# Reading a nanobody interface on an ArnR1-like winged helix domain

The starting design was a 125-residue nanobody (VHH) that sat with its CDR2 along an exposed strand of the target, an ArnR1-like winged helix-turn-helix domain-containing protein from Planctomycetia. All structures and binding effects described here were predicted by computation, and none was measured.

Target sequence: MLNPSEVKALGQFRDYLMTPRQMLCFSGPSLETNRKALESLADKDFLARERPNGAYSLTSLGYSAMKACR

Starting nanobody: QVQLVESGGGSVQAGGSLRLSCAASGNISSLIFVGWFRQGPGKEREGVASISLRTGNTYYTDSVKGRFTISQDNAKNTIYLQMNSLKPEDTAMYFCAGRPDYYGRAFDPDAYDYWGRGTQVTVSS

Folding the sequences together gives this model.
């Protein structure tokens, strides 16, 4: 089960209808606000860490979790 | 009313780089999201990269991530697309597009209200 911060961070991908492998690079302030949740989602294999620091993409698992969350 | 003008297109060999510019004028404070789209021969227009002018977050399709970078200048009236490691399949007319709201799909051309006329990029093998 995802906590509220993780759900909110996944919402950043859902609000723009991102699909697996598309990359979202968080700006400095946005990254600061979301970093803990993004790293937790990456540890759970819902996100893949992309090469630039602060960039993430959905895995297939994360995409399914994103769609199941509202 | 917003006007968008692209520049920086041209011909380059595979592996090369180009930097596209999108100069915005008019009521530019109304823009929330700017994106680069491209249309190759016989293909539909597709998203490439987008930037939220509200948050600074940037968004990339799988085919260009790690190679292309979208950015804006400090005056926020020019949006750049730095294209590195270019491939022949990147050959397309590139369009800058803008929209006045933050809700909607980052790479859906139907979500964008303002469009430039395009700049051609040709990548030879």
């Amino acid at each position: 089960m995802l906590n509220p911060s993780e759900v909110k961070a996944l919402g950043q991908f859902r609000d723009y209808l991102m699909t697996p492998r598309q990359m979202l690079c968080f700006s400095g302030p946005s990254l600061e606000t979301n970093r803990k949740a993004l790293e937790s989602l990456a540890d759970k294999d819902f996100l893949a860490r992309e090469r630039p620091n602060g960039a993430y993409s959905l895995t297939s698992l994360g995409y399914s979790a994103m769609k199941a969350c509202r | 009313q917003v006007q968008l003008v692209e520049s920086g297109g041209g011909s380059v060999q595979a592996g090369g780089s180009l930097r596209l510019s999108c100069a915005a004028s008019g009521n530019i404070s109304s823009l929330i999201f700017v994106g680069w789209f491209r249309q190759g021969p016989g293909k539909e227009r597709e998203g490439v990269a987008s930037i939220s002018l509200r948050t600074g977050n940037t968004y990339y399709t799988d085919s260009v991530k790690g190679r292309f970078t979208i950015s804006q200048d400090n005056a926020k009236n020019t949006i750049y697309l730095q294209m590195n490691s270019l491939k022949p399949e990147d050959t397309a007319m590139y369009f800058c597009a803008g929209r006045p709201d933050y809700y909607g799909r980052a790479f859906d051309p139907d979500a964008y209200d303002y469009w430039g006329r395009g700049t051609q990029v040709t990548v030879s093998s």

Numbering runs sequentially along each chain, with no antibody scheme. The binder's Thr58 and Tyr60 paired backbone to backbone with target Cys25 and Met23. Beside them, binder Asn57 lay against target Leu24 and Phe26 and hydrogen-bonded to Ser27 and Ser30, while binder Tyr59 covered target Tyr16, Met18 and Leu24.

Two framework residues added salt bridges, Asp62 to target Arg21 and Lys65 to target Glu50. Phe33 in CDR1 rested on target Tyr16, and CDR3 met target Tyr16, Leu17 and Gln22. In each round, a script applied substitutions to the best design so far.

## Round 1: Thr58 to Leu, Tyr59 to Asn, Phe107 to Leu

These substitutions presumably made the binder far inferior to the start in predicted binding. No reliable pose emerged. Thr58 had paired with target Cys25, Tyr59 had covered target Tyr16, Met18 and Leu24, and Phe107 in CDR3 had leaned on target Gln22. Removing two aromatic rings plausibly cost much buried surface.

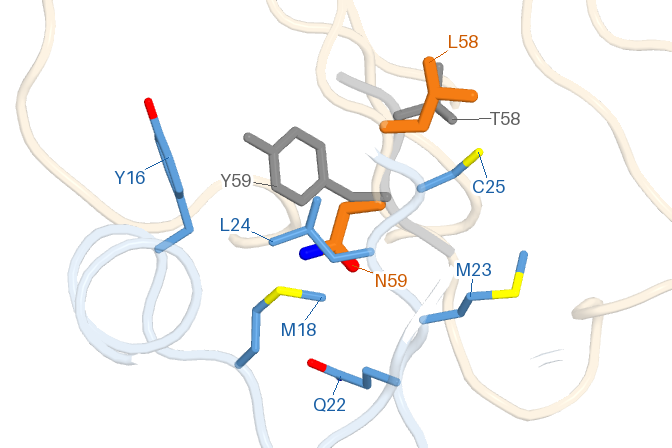
Tyr59 to Asn and Thr58 to Leu, laid onto the earlier pose near target Tyr16, Leu24 and Cys25, with old side chains gray, new ones orange and target residues blue. Throughout, dashed lines are the polar contacts of just the one model drawn; only those that persist from model to model count as bonds in the text.

## Round 2: Asn57 to Tyr, Arg105 to Ile

This pair was likely very detrimental to predicted binding relative to the start, and its placement was uncertain. Asn57's compact amide had bonded to target Ser27 and Ser30, a geometry that a long ring could hardly copy. Arg105 in CDR3 had rested on target Leu17, and its share of the loss was unclear.

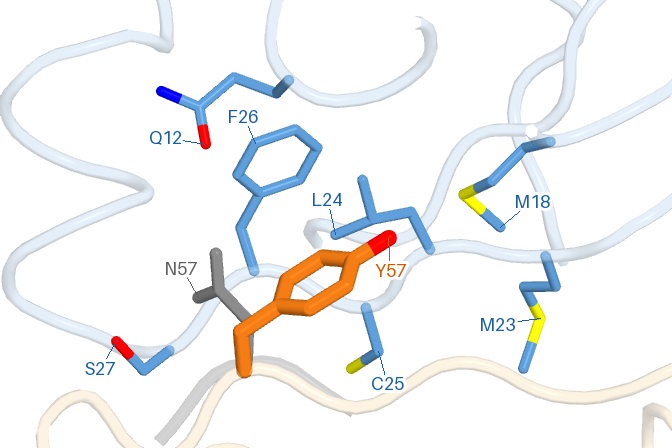
Asn57 to Tyr, laid onto the earlier pose beside target Leu24, Phe26 and Ser27.

## Round 3: Ile32 to Arg, Phe33 to Arg

Computed affinity for this double arginine variant was far lower than the start's, with no dependable pose. Ile32 had made no steady contact, whereas Phe33 had lain against target Tyr16. Two adjacent long, positive side chains may have disturbed CDR1.

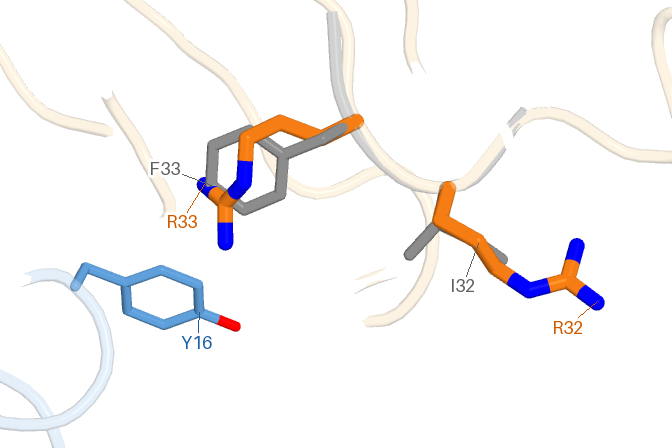
Phe33 to Arg and Ile32 to Arg, laid onto the earlier pose near target Tyr16.

## Round 4: Thr55 to Val, Phe107 to Trp

In predicted binding, these changes left the binder well behind the start. Yet Val55 in CDR2 kept the backbone hydrogen bond to target Ser27, and Trp107 still lay against target Gln22. The contacts did not explain the drop.

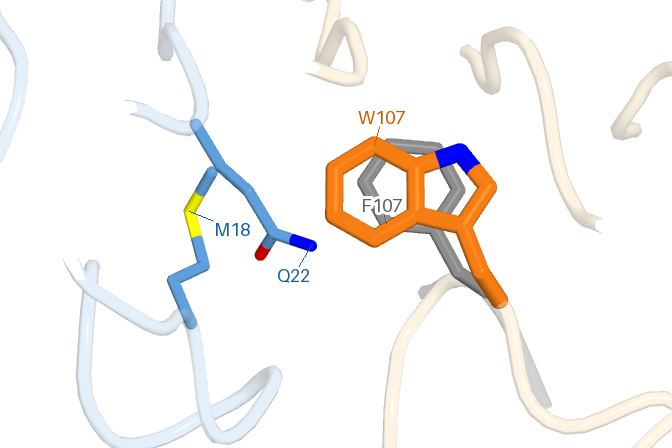
Phe107 to Trp, with target Met18 and Gln22.

## Round 5: Asp101 to Asn, Ala106 to Ser

Relative to the start, this CDR3 pair was expected to be plainly detrimental to binding. Position 101 had no steady contact before or after. Ser106 kept alanine's backbone bond to target Tyr16, packed against that residue, and added hydrogen bonds to target Leu17 and Gln22.

The pose also shifted, so the new bonds may have come at the expense of fit elsewhere. A buried hydroxyl gives up bonds to water, which means extra hydrogen bonds need not be a net gain.

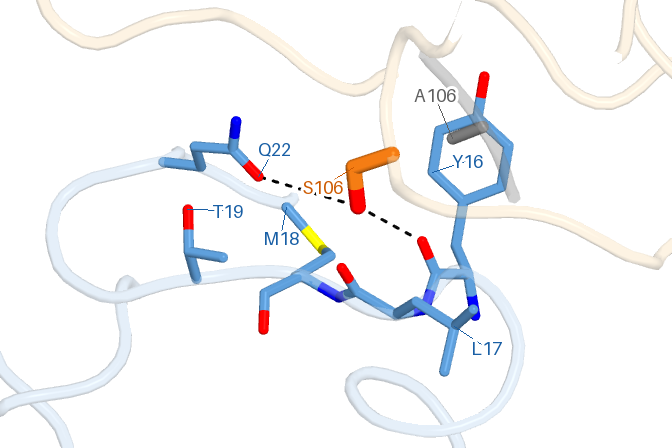
Ala106 to Ser, with target Tyr16, Leu17 and Gln22.

## Round 6: Phe33 to Tyr, Phe107 to Leu

Modelled affinity was much lower for this variant than for the start, and no convincing pose was found. One change added a hydroxyl to the ring on target Tyr16, and the other removed the ring on target Gln22. Leu107 had also featured in round 1, making it a suspect without isolating it.

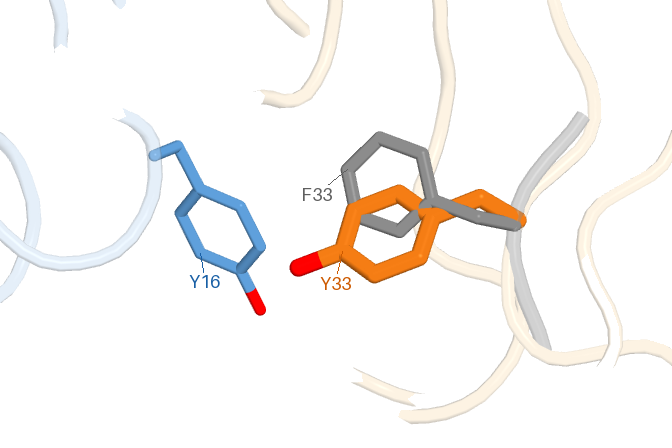
Phe33 to Tyr, laid onto the earlier pose beside target Tyr16.

## Round 7: Phe33 to Glu, Thr55 to Asn

These substitutions presumably made the binder superior to the start in predicted binding. Glu33 still packed against target Tyr16 and now hydrogen-bonded to it too, as suits a carboxylate beside a tyrosine hydroxyl. Asn55 retained the backbone bond to target Ser27.

The new bond was a plausible contributor, although neither change was tried alone. Both were carried forward in the new best design so far.

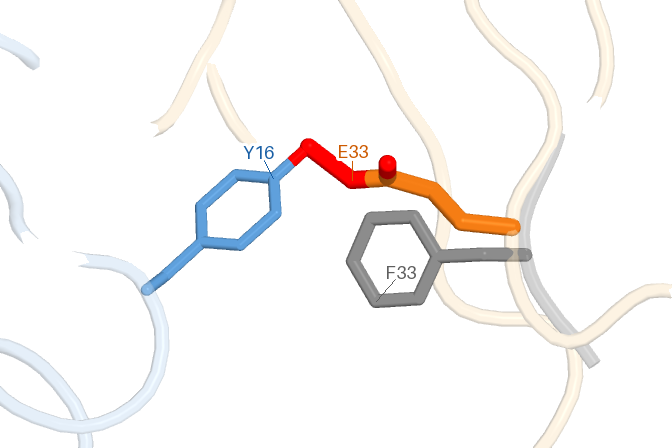
Phe33 to Glu, with target Tyr16.

## Round 8: Glu33 to His, Arg99 to Val, Arg105 to Val

This trio was likely beneficial for predicted binding relative to the round 7 design, and all three were kept. His33 stayed against target Tyr16 without the hydrogen bond. Arg99 in CDR3 had only grazed that tyrosine, and Val99 made no steady contact. Val105 took over arginine's packing on target Leu17.

Binder Tyr102 and Ala106 also stopped packing on target Tyr16, so the gain was not explained by added contacts. One possibility is that a small nonpolar side chain suited the leucine better than a flexible, charged one.

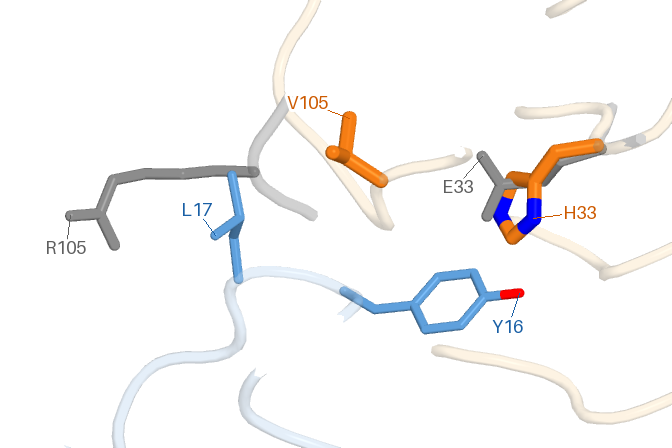
Arg105 to Val and Glu33 to His near target Tyr16 and Leu17, with the old binder laid onto the new pose.

## Round 9: Thr58 to Met, Val105 to Tyr

Predicted affinity fell far below that of the best design so far, now the round 8 variant, and the pose became unreliable. Tyrosine may have been too bulky for valine's place on target Leu17. Methionine could in principle still pair with target Cys25, but lacks the beta branching that favors a strand.

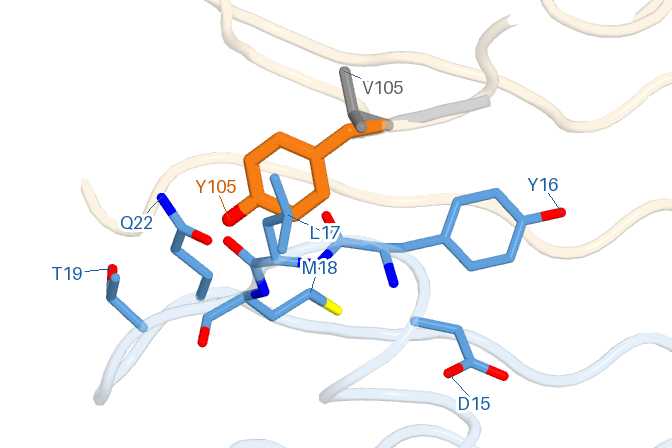
Val105 to Tyr, laid onto the earlier pose near target Tyr16, Leu17 and Met18.

## Round 10: Tyr59 to Asp, Gly104 to Ala

For target binding, this pair presumably left the model far inferior to the best design so far, without a credible pose. Aspartate put a short, charged group where a ring had covered target Tyr16, Met18 and Leu24. Gly104 in CDR3 had just brushed target Asp15 and Tyr16, and a methyl group there may have restricted the loop.

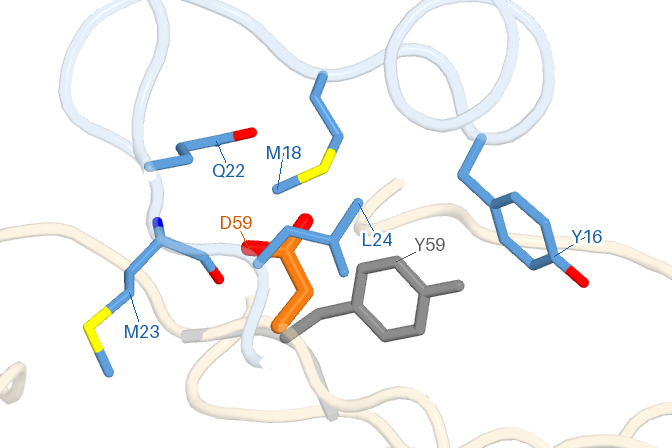
Tyr59 to Asp, laid onto the earlier pose near target Tyr16, Met18 and Leu24.

## Round 11: Asn57 to Ser, Phe107 to Tyr

These conservative-looking substitutions were predicted to be strongly detrimental to binding compared with the best design so far. No trustworthy pose resulted. Serine is polar, but probably too short to reproduce Asn57's bonds to target Ser27 and Ser30. The added hydroxyl near target Gln22 could also have mattered.

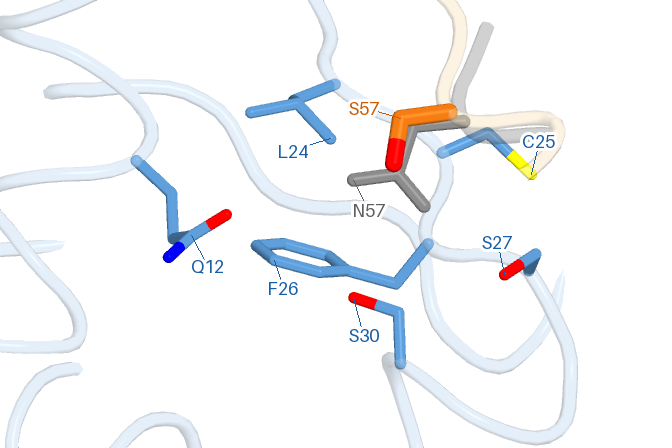
Asn57 to Ser, laid onto the earlier pose near target Phe26, Ser27 and Ser30.

## Round 12: Tyr103 to Asn, Ala106 to Arg, Phe107 to Ala

Expected affinity for this CDR3 variant was far lower than for the best design so far. Arg106 lost the backbone bond to target Tyr16 and hardly reached it, while Ala107 no longer held target Gln22. Position 103 had no steady contact either way. Losing two CDR3 footholds was the likeliest explanation.

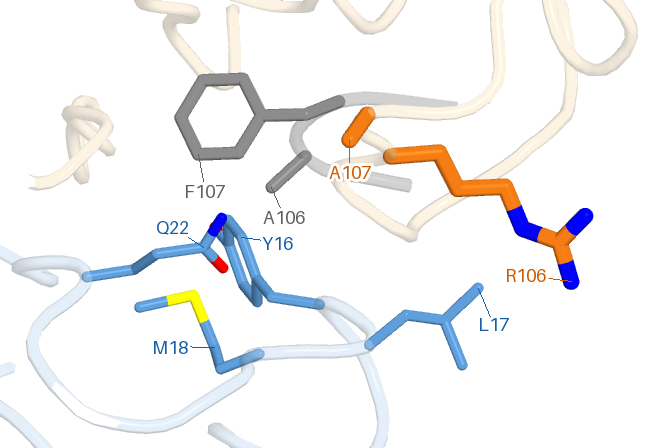
Ala106 to Arg and Phe107 to Ala, with target Tyr16, Leu17 and Gln22.

## Round 13: Asn57 to Val, Thr58 to Pro

In computed binding, these changes made the binder much poorer than the best design so far, and its position was unresolved. Valine has no side-chain group to bond with target Ser27 or Ser30. Proline lacks a backbone NH and fits strands badly, so it probably disrupted the pairing with target Cys25.

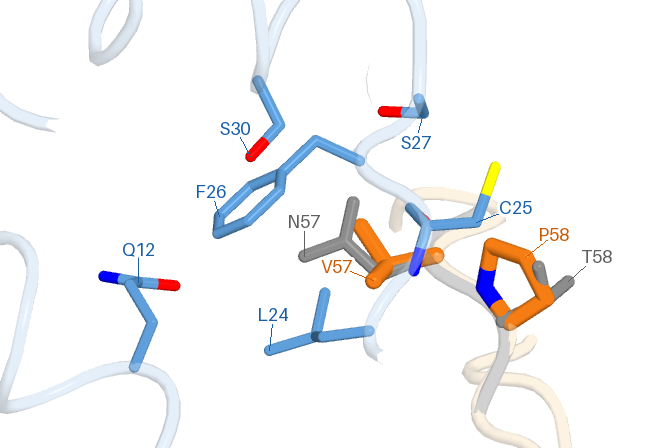
Asn57 to Val and Thr58 to Pro, laid onto the earlier pose near target Cys25, Ser27 and Ser30.

## Round 14: Tyr59 to Val, Ala106 to Glu

Against the best design so far, this pair was likely very harmful to predicted binding, again with no reliable pose. Valine is hydrophobic but presumably too small to span target Tyr16, Met18 and Leu24. Glutamate brought bulk and charge to where Ala106 had bonded with the backbone of target Tyr16.

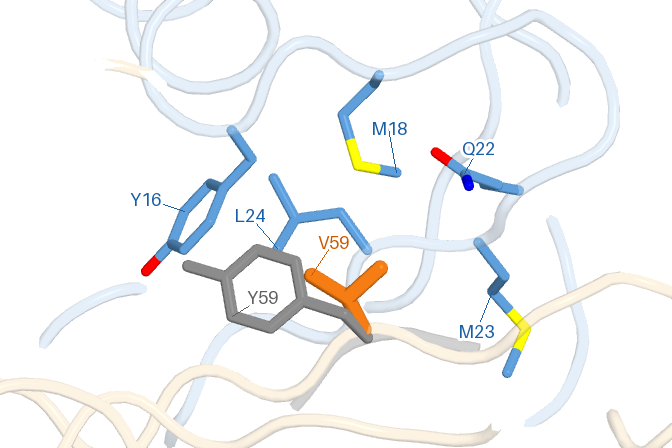
Tyr59 to Val, with target Tyr16, Met18 and Leu24.

## Round 15: His33 to Lys, Thr58 to Ala, Tyr103 to Pro

Modelled affinity was far lower than for the best design so far. Lys33 still lay on target Tyr16 and Ala58 still paired with target Cys25. Pro103 now skimmed target Tyr16, and binder Ala106 regained packing on it. These contacts did not account for the loss, though a weaker strand or a distorted CDR3 might.

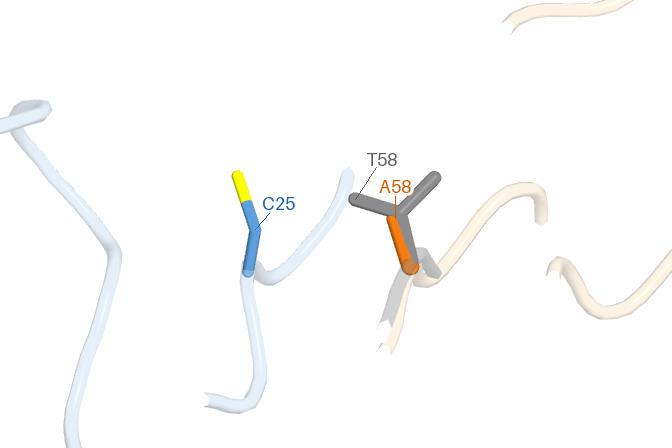
Thr58 to Ala, with target Cys25.

## Round 16: Ser52 to Pro, Gly56 to Phe, Asn57 to Leu

These CDR2 substitutions presumably made predicted binding far inferior to that of the best design so far. Positions 52 and 56 had previously made only glancing contact. Pro52 now packed on target Tyr16, while Phe56 lay on target Pro29 and bonded through its backbone to target Ser27 and Ser30.

Leu57 kept the packing on target Leu24 and Phe26 but lost asparagine's hydrogen bonds, and Asn55 lost its bond to target Ser27. The new contacts apparently could not replace the original polar network.

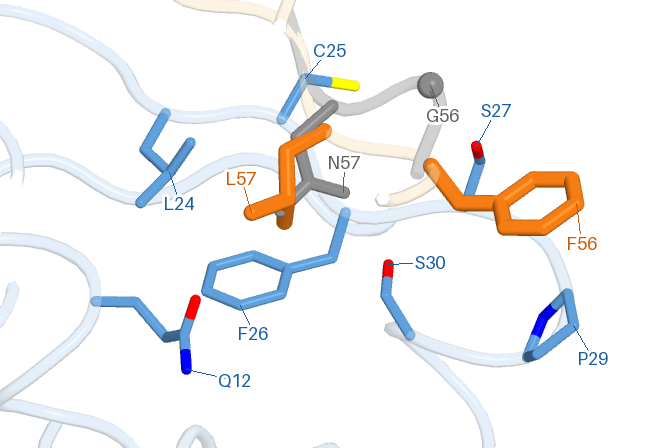
Asn57 to Leu and Gly56 to Phe, with target Leu24, Phe26, Ser27, Pro29 and Ser30.

## Round 17: Asn57 to Thr, Thr58 to Ile

Relative to the best design so far, this pair was expected to be highly detrimental to binding, and it could not be placed with confidence. Threonine probably lacked the amide's reach to target Ser27 and Ser30. Isoleucine kept beta branching opposite target Cys25 but gave up the hydroxyl.

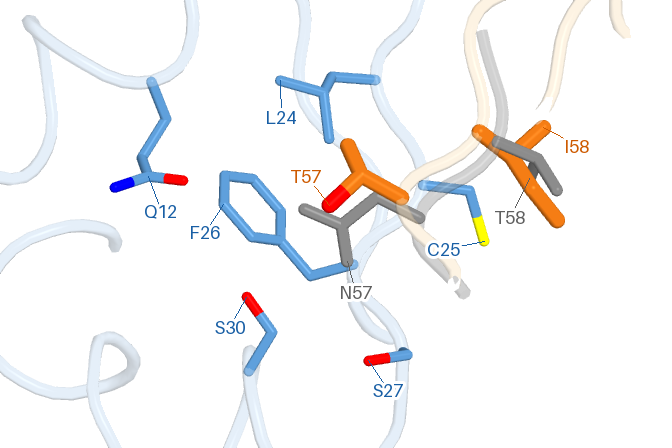
Asn57 to Thr and Thr58 to Ile, laid onto the earlier pose near target Cys25, Ser27 and Ser30.

## Round 18: Thr58 to Val, Phe107 to Ala

Computed affinity for this variant was far below that of the best design so far, with no dependable pose. Valine closely matches the shape of the threonine that had paired with target Cys25. That cast suspicion on losing the ring against target Gln22, although the missing hydroxyl could not be ruled out.

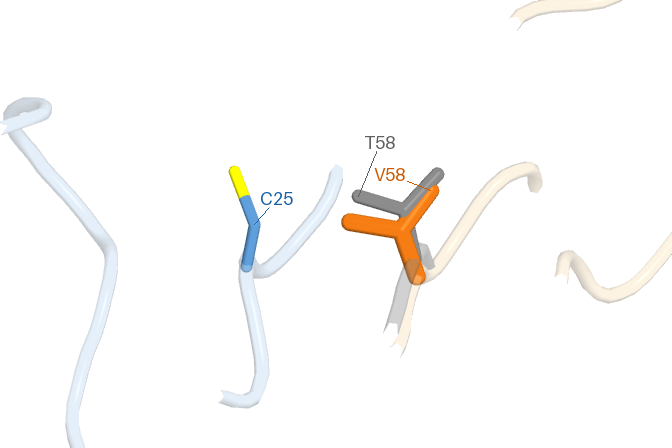
Thr58 to Val, laid onto the earlier pose beside target Cys25.

## The final design

The overall best was the round 8 design, carrying Phe33 to His, Thr55 to Asn, Arg99 to Val and Arg105 to Val. Its predicted binding was far better than the start's, and its interface was modelled with confidence.

Final nanobody: QVQLVESGGGSVQAGGSLRLSCAASGNISSLIHVGWFRQGPGKEREGVASISLRNGNTYYTDSVKGRFTISQDNAKNTIYLQMNSLKPEDTAMYFCAGVPDYYGVAFDPDAYDYWGRGTQVTVSS

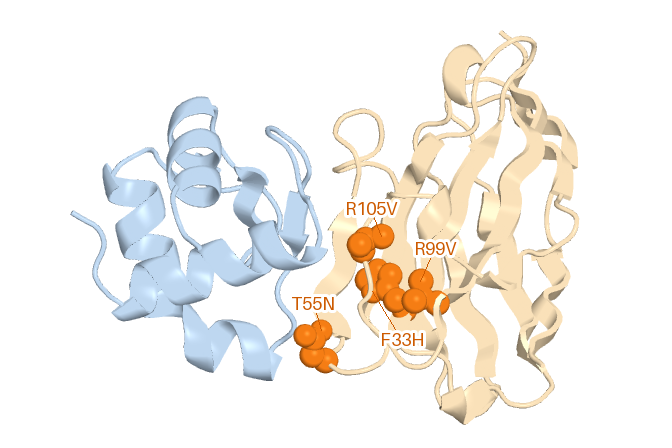
The final complex, with the target pale blue, the binder pale orange and side chains that differ from the start as orange spheres.

## What this target wants from a binder

The predictions favored a binder strand paired with target Met23 and Cys25, through Tyr60 and Thr58. Alongside it, they favored an amide at binder position 57 for target Ser27 and Ser30, and a broad ring at 59 for target Tyr16, Met18 and Leu24. In CDR3 they favored a small Ala106 bonded to the target backbone, and Phe107 against target Gln22. Every variant altering 57, 58, 59, 106 or 107 fared worse, though always with other changes present. The salt bridges from binder Asp62 and Lys65 remained, but were never tested.

The room for improvement lay around this core. Glu or His at binder position 33 against target Tyr16, Asn at 55, Val at 99 and Val at 105 against target Leu17 all appeared in improved combinations. The predictions argued against shrinking the core aromatics, replacing Asn57, putting proline in the paired strand or enlarging Ala106, and extra contacts alone were no guarantee of a better design.